The target is thioredoxin, a bacterial protein.

Target sequence: MSSELIVHTSDAAFEKDVLNADIPVLLDFWAPWCGPCKMIAPILDDIAAEFEGRLKVVKLNIDDNEATPSRFGVRGIPTLMVFKNGEVVATKVGALAKGQLTAFVEASIA

Starting nanobody, with residues numbered sequentially along each chain: QVQLQESGGGLVQAGGSLRLSCAASGRTSSIDAMGWFRKAPGKEREFVAAIELSDGKIYYADSVKGRFAFSRDNAKNTVYLQMNSLKPEDTAVYYCVARVLERTPGGGVVAQRYWGQGTQVTVSS

The predicted pose of the binder on its target:
Amino acid sequence: MSSELIVHTSDAAFEKDVLNADIPVLLDFWAPWCGPCKMIAPILDDIAAEFEGRLKVVKLNIDDNEATPSRFGVRGIPTLMVFKNGEVVATKVGALAKGQLTAFVEASIA
Amino acid sequence: QVQLQESGGGLVQAGGSLRLSCAASGRTSSIDAMGWFRKAPGKEREFVAAIELSDGKIYYADSVKGRFAFSRDNAKNTVYLQMNSLKPEDTAVYYCVARVLERTPGGGVVAQRYWGQGTQVTVSS
């Protein structure tokens, strides 16, 4: 249910899905064969449901999309960025517990 | 730090087979996953296959599924890619990749990619 709220973007769709969004975006730079990425995946599902209408949760697979991670200097995954009005307003690097990620999101969109 | 050394590339006729090897050295206990990407001239680099070391789950790109087989030898920190029924489209430089777990200053855990130097595979028609 909650995973239906998550948008999977690409280098080609990034501007539409993230930069032109009309509410804040939480962007997850991830890959399928990545243990820490899998740890936070259900947490991101929960956040998408909890913040529906206030936050758009978007994922970008870095194994299939090289340009966007390079543009934003992403080296390790998962890396989370919050976008408001097309600009990065906060960055969190690494897998963290749900409480820490929820607090990060609340602080970033306030 | 992790160093990766590929071997096993070469020239083969269509329908033939090759076996690639990738030996890991350095801080190998922190490796989360190992895999293969390939880069053909004029194309973007593409995912081929990977294994998660924690549970042994293996992933294949659709273009190679059923023809390539991934395996590993934990005692030697080595992964293998058995490539069967090779096609000219498989011609590329094949790169070994490792995802290595690292802690961030903020207390999080990331997986960082490390790349080998690549090995050429050429499939003639």

Every structure and every effect on binding described here is a structure prediction model's computed estimate, presumably a reasonable guess, and none of it has been measured.

Problem: R113 of the binder lies late in CDR3, the longest of the nanobody's three variable loops, and forms a salt bridge with the target's D63. The mutation R113F puts an aromatic ring there. Could you say whether R113F is a favourable change for binding the target?

Solution: No, it is predicted to be strongly unfavourable, so the starting design remains the current lead. F113 packs against the target's W33, but the whole pose shifts. The binder's D32 loses its H-bond to the backbone of G35, and F37 and F47 lose packing on D63 and W33 respectively. A likely reason is that phenylalanine has no charge with which to answer D63.

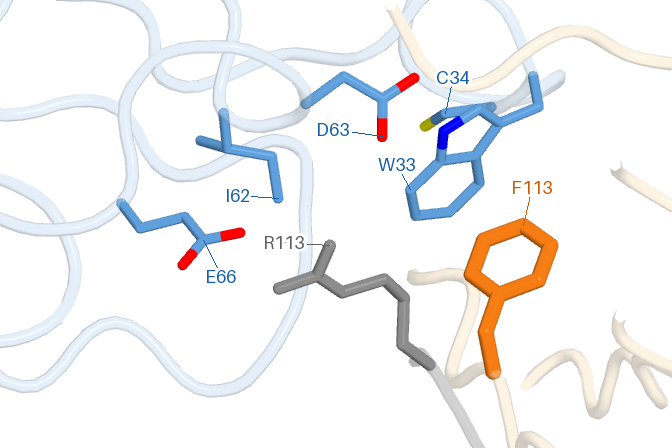
Close-up of R113F, with the old side chain in gray, the new one in orange and target residues including W33, I62 and D63 in blue. Each close-up shows one of several predicted models, with close polar atoms joined by dashes; the text counts only contacts that most of the models share.

Problem: R99, also in CDR3, packs on the target's W33 and I77 and forms a second salt bridge with D63. The mutation R99L gives up the charge for a greasy side chain. Is there any binding benefit from R99L?

Solution: Yes, a plain predicted benefit, and R99L is carried forward. L99 packs on W33 and C34 of the target. Around it, the binder's R45 now packs on E66, F47 on D63 and V110 on G94, while Q112 loses its packing on R75 and R113 its salt bridge with D63. Presumably an uncharged side chain suits the greasy surface of W33 better, enough to outweigh two lost charge pairs.

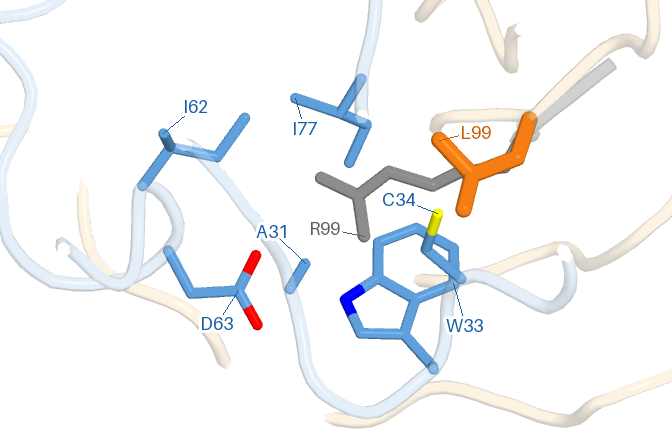
Close-up of R99L beside the target's W33, C34 and D63.

Problem: Two CDR3 positions change together. G106 makes only slight contact with the target's L96 and Q100, and Q112 only grazes R75 and G76. The mutations are G106D and Q112L. If we swap in this variant, does the binder hold onto the target any differently?

Solution: Yes, it is predicted to hold on better, by a plain margin, and both mutations join the current lead. D106 forms a salt bridge with the target's K92, packs on L96, and makes an H-bond from its own backbone to Q100. L112 still only grazes R75 and G76. The new pairing of opposite charges is the likelier source of the gain, though the two mutations were not separated.

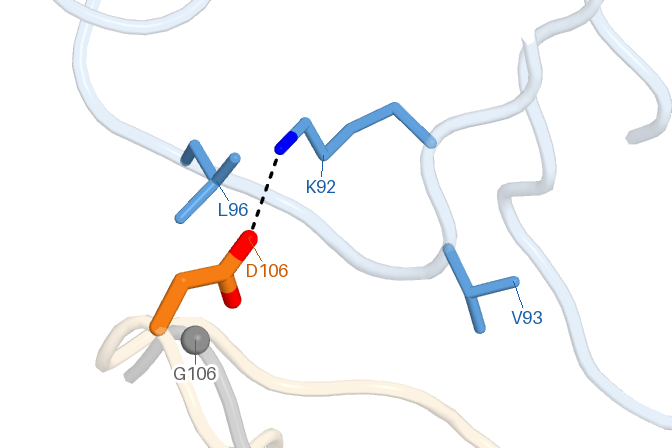
Close-up of G106D near the target's K92, V93 and L96.

Problem: L112 of the current lead touches the target's R75 and G76 only lightly. L112I keeps the side chain greasy and the same size, but changes its branching. Is the L112I variant worse at binding than the current lead?

Solution: No, they are predicted to be comparable, and the current lead stays as it was. I112 makes the same light contact with R75 and G76. Two greasy side chains of equal size would be expected to behave alike where so little is touched.

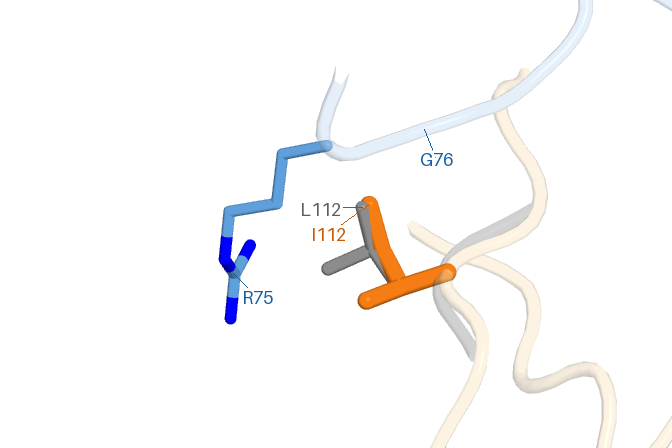
Close-up of L112I beside the target's R75 and G76.

Problem: The next variant combines L112N with R113Y. L112 grazes the target's R75 and G76, and R113, without its salt bridge since R99L, packs on I62. Does this variant retain less affinity for the target than the current lead?

Solution: Yes, it is predicted to retain far less, and neither mutation is kept. The model cannot settle on a reliable placement for N112 or Y113, so there are no contacts from which to read a cause. Nor can the blame be divided between the two.

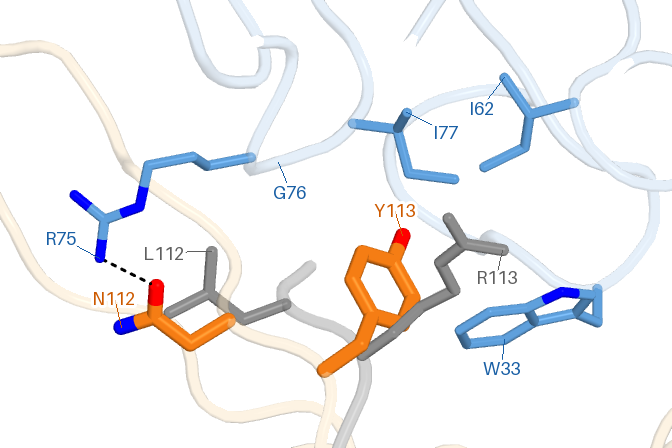
Close-up of R113Y and L112N, with the target's W33, I62, R75, G76 and I77.

Problem: In CDR3, V97 packs on the target's W33 and L101 packs on P36. The variant carries V97I and L101Y, both larger side chains. In the computational model, do they tighten or loosen the complex with the target?

Solution: They loosen it, by a plain margin, and the current lead stands. I97 still packs on W33. Y101 packs on G35 and P36 and gains an H-bond to the backbone of G35, and the binder's A111 now packs on I77. However, D32 loses its own H-bond to the backbone of G35, and Y59 loses one to the backbone of P32. The added bulk may have cost more than it brought, though which mutation matters more is unknown.

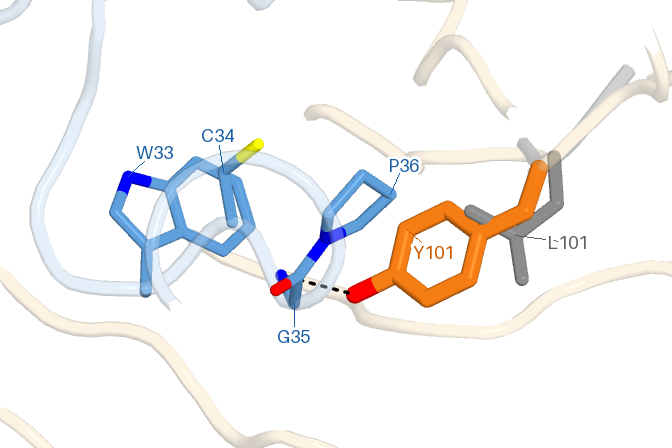
Close-up of L101Y near the target's W33, C34, G35 and P36.

Problem: D55, in CDR2, has no steady contact with the target, while R113 packs on I62. The variant pairs D55S with R113F, the latter now tried alongside L99. Could you say whether this is a favourable change for binding the target?

Solution: It is predicted to be neutral, neither favourable nor harmful, and the current lead is kept. S55 also has no steady contact. F113 packs on the target's I62, G76 and I77, and its backbone H-bonds with that of R75. In the current lead, R113 has no salt bridge with D63 left to lose, which may be why phenylalanine is tolerated here.

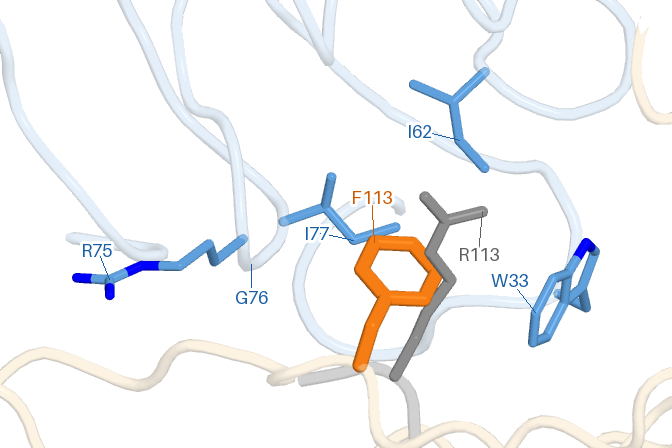
Close-up of R113F with the target's W33, I62, R75, G76 and I77.

Problem: G35, in CDR1, sits close to the target's W33 but hardly touches it, and L112 grazes R75 and G76. The variant carries G35K and L112D. Is there any binding benefit from the pair?

Solution: None. It is predicted to be a serious liability, and the current lead stays. K35 does form a salt bridge with the target's D63, but the binder's A33 and F37 both lose their packing on W33, and Y59 loses its H-bond to the backbone of P32. D112 has no steady contact. A long charged side chain probably crowds the greasy cluster around W33, though L112D may share the blame.

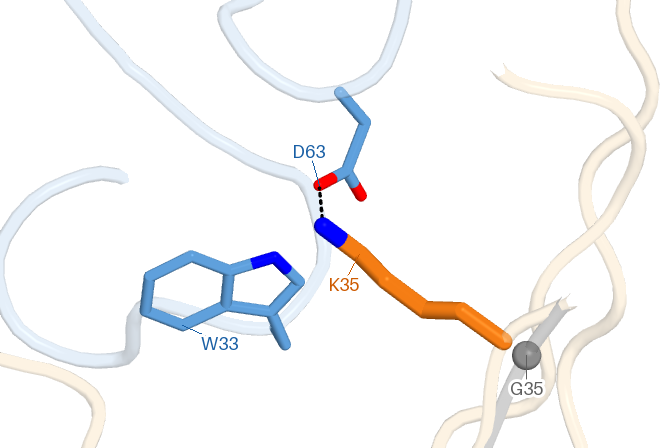
Close-up of G35K near the target's W33 and D63, with the old binder laid onto the new pose.

Problem: L99 packs on the target's W33 and C34. L99V keeps it greasy but makes it smaller. If we swap in the L99V variant, does the binder hold onto the target any differently?

Solution: Yes, it is predicted to lose hold, by a plain margin, so L99 stays. V99 packs on W33 but no longer on C34. The binder's A111 gains packing on P36 and I77, and R113 on W33, without making up the difference. The shorter side chain likely fills the space less well.

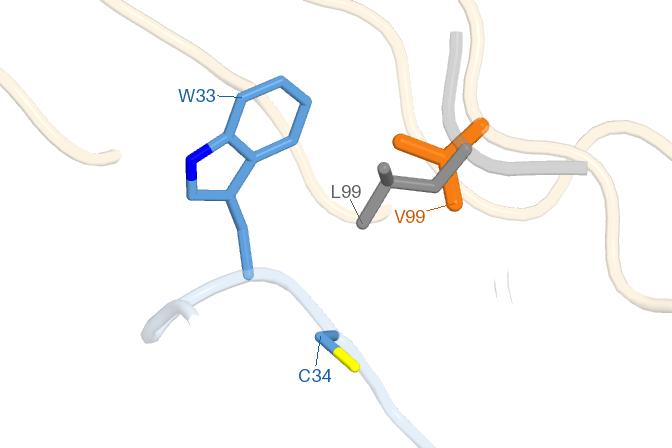
Close-up of L99V beside the target's W33 and C34.

Problem: V109, in CDR3, is held by an H-bond between its backbone and that of the target's A95. V109M lengthens the side chain. Is the V109M variant worse at binding than the current lead?

Solution: No, they are predicted to be comparable, and the current lead is unchanged. M109 keeps the backbone H-bond with A95 and adds packing on P36. Because the main contact comes from the backbone, a change of side chain would be expected to matter little.

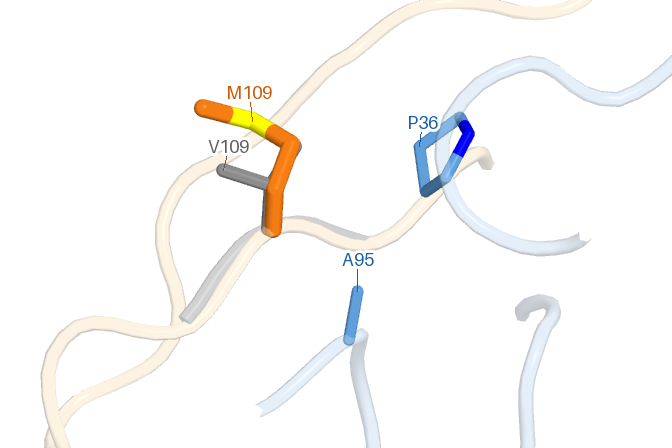
Close-up of V109M near the target's P36 and A95.

Problem: Y59, in CDR2, packs on the target's P32 and W33 and H-bonds to K38 and to the backbone of P32. The variant combines Y59T with G35K, at the CDR1 glycine that hardly touches W33. Does it retain less affinity for the target than the current lead?

Solution: Yes, it is predicted to retain plainly less, and both mutations are dropped. T59 packs on W33 and H-bonds to it, but loses P32 and K38. K35 packs on W33, H-bonds to the backbone of P32 and pairs with D63, and the binder's R113 also pairs with D63. Against that, A33 and F37 lose W33, and F47 loses D63. Lost greasy and aromatic packing is a plausible cause, with the two mutations' shares unresolved.

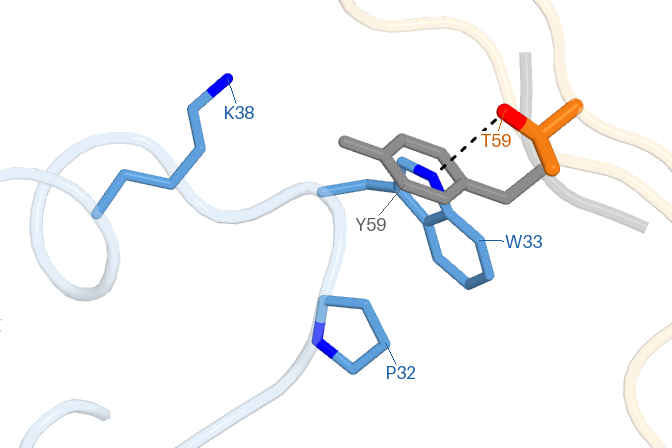
Close-up of Y59T with the target's P32, W33 and K38.

Problem: G108, in CDR3, lies lightly against the target's A95 and L96. G108A adds a single methyl group. In the computational model, does G108A tighten or loosen the complex with the target?

Solution: Neither; the predicted strength is about the same, and the current lead stays. A108 packs on G94 and L96, while the binder's D106 loses its packing on L96 and its backbone H-bond to Q100. The small gains and losses may roughly cancel.

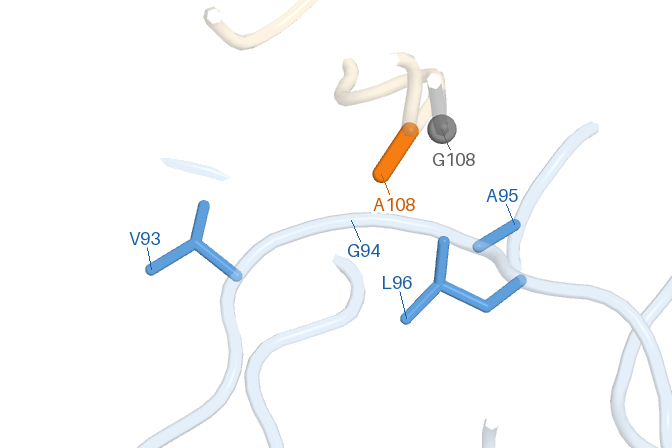
Close-up of G108A near the target's V93, G94, A95 and L96.

Problem: V97 packs on the target's W33. V97M offers a longer, more flexible greasy side chain. Could you say whether V97M is a favourable change for binding the target?

Solution: No, it is predicted to be plainly unfavourable, and V97 is retained. M97 still packs on W33 and no other contact changes, so the contacts do not explain the drop.

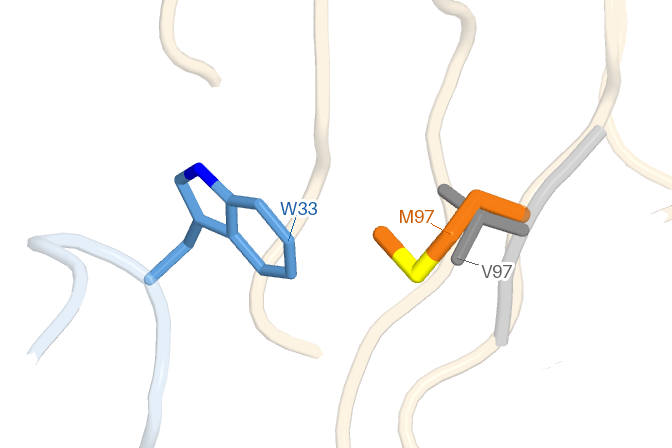
Close-up of V97M beside the target's W33.

Problem: G107 just brushes the target's L96, and L112 grazes R75 and G76. The variant carries G107L and L112R. Is there any binding benefit from the two?

Solution: None. The pair is a plain predicted liability, and the current lead holds. L107 touches L96 no more than the glycine did, and R112 sits near the target's R75, a like charge. The binder's E52 loses its packing on W33, and D106 loses L96 and its backbone H-bond to Q100. Repulsion between the two arginines is a reasonable suspect, but G107L cannot be cleared.

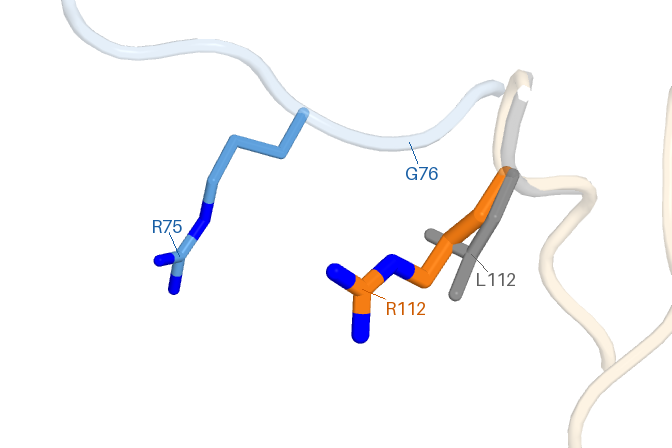
Close-up of L112R near the target's R75 and G76.

Problem: This variant joins Y59H to L99V. Y59 packs on the target's P32 and W33 and H-bonds to K38 and to the backbone of P32, while L99 packs on W33 and C34. If we swap it in, does the binder hold onto the target any differently?

Solution: Yes, it is predicted to lose hold, by a plain margin, and the current lead remains. H59 hardly meets P32 or W33, V99 keeps only W33, and the binder's R45 loses its salt bridge with E66. A111 gains packing on P36 and I77, and R113 a salt bridge with D63. L99V alone was already predicted to weaken binding, so what Y59H adds is unclear.

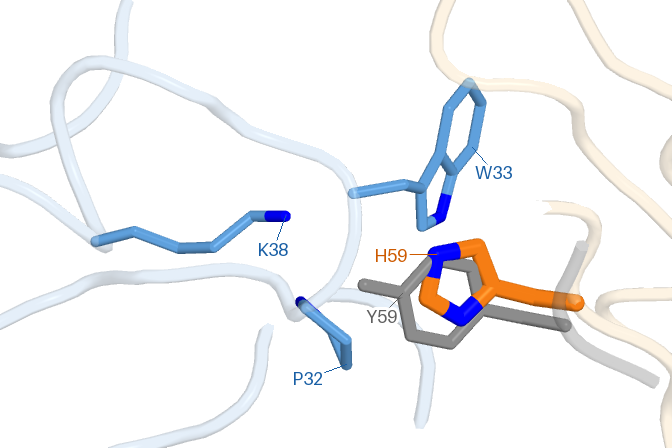
Close-up of Y59H with the target's P32, W33 and K38.

Problem: A33, in CDR1, packs its small side chain on the target's W33. A33W sets one tryptophan against another. Is the A33W variant worse at binding than the current lead?

Solution: Yes, much worse by prediction, and A33 stays. The binder's new tryptophan does pack on the target's, and R113 pairs with D63. But D32 loses its H-bond to the backbone of G35, F47 its packing on D63 and A50 its packing on the target's W33. The large side chain is probably too big for a place that alanine fits.

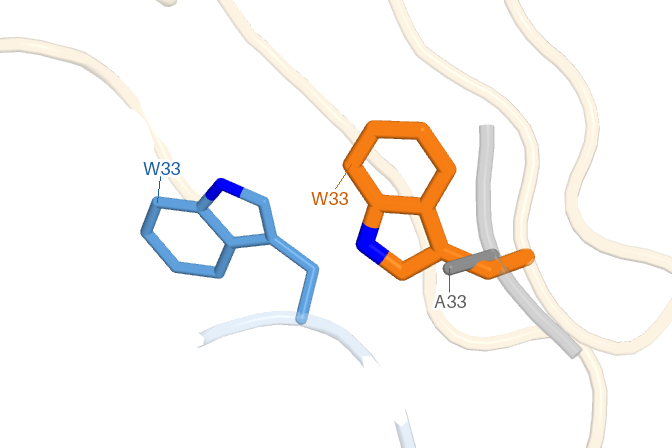
Close-up of A33W against the target's W33.

Problem: A33 packs on the target's W33 and L101 on P36. The variant carries A33T and L101I. Does it retain less affinity for the target than the current lead?

Solution: Yes, it is predicted to retain far less, and neither mutation is kept. T33 has no steady contact, while I101 still packs on P36. As with A33W, D32 loses the backbone of G35, F47 loses D63 and A50 loses W33, although A111 gains P36 and R113 pairs with D63. A more polar side chain facing W33 is a likely part of the trouble, but L101I was not tested apart.

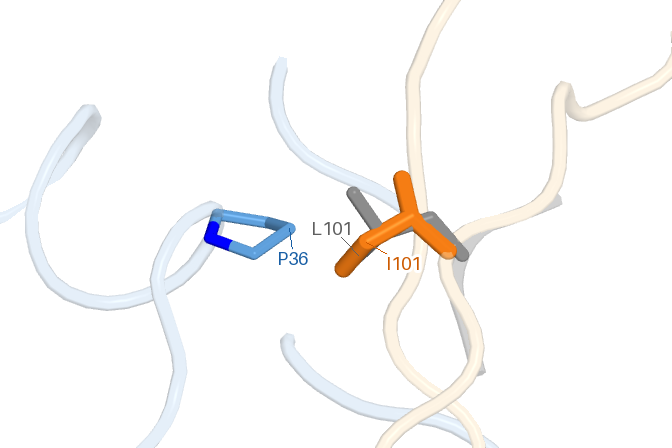
Close-up of L101I near the target's P36.

Problem: R113 packs on the target's I62. R113M removes the charge but keeps a long side chain. In the computational model, does R113M tighten or loosen the complex with the target?

Solution: Neither; the predicted strength is about the same, and the current lead is left as it was. M113 packs on I62 and R75, and its backbone H-bonds with that of R75. The binder's F47 also gains backbone H-bonds to D63 and D64. As R113 has no salt bridge in the current lead, losing its charge probably costs little.

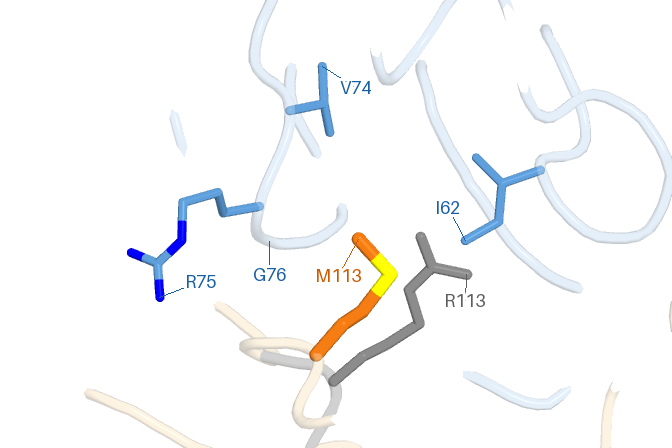
Close-up of R113M with the target's I62, V74, R75 and G76.

The best design overall is therefore the start plus R99L, G106D and Q112L, predicted to bind far better than the start: QVQLQESGGGLVQAGGSLRLSCAASGRTSSIDAMGWFRKAPGKEREFVAAIELSDGKIYYADSVKGRFAFSRDNAKNTVYLQMNSLKPEDTAVYYCVALVLERTPDGGVVALRYWGQGTQVTVSS

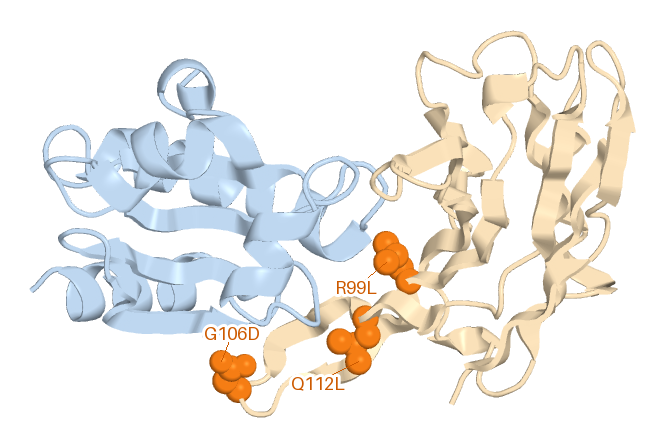
The whole final complex, with the target in pale blue, the binder in pale orange and the side chains that differ from the start as orange spheres.

The predictions favor a binder that gathers greasy and aromatic side chains around the target's W33. Position 99 wants an uncharged side chain larger than valine, and leucine serves. Position 97 favors valine: methionine weakened the modelled complex, as did isoleucine alongside L101Y. Position 33 should stay small and nonpolar, since tryptophan cost a great deal, as did threonine alongside L101I. Y59 and L101 are best kept, and lysine at 35 avoided, though their replacements were only tried in combinations.

Around this centre, charges should meet their opposites: E52 with K38, R45 with E66 and, probably the most useful addition, D106 with K92. D32 should keep its H-bond to the backbone of G35. At 112 leucine and isoleucine look interchangeable, while asparagine, aspartate and arginine appeared only in losing pairs; arginine there also faces the target's R75. Position 113 depends on its neighbours: phenylalanine hurt badly beside R99 but, like methionine, was tolerated beside L99. At 108 and 109, modest greasy changes look harmless but bring no predicted gain.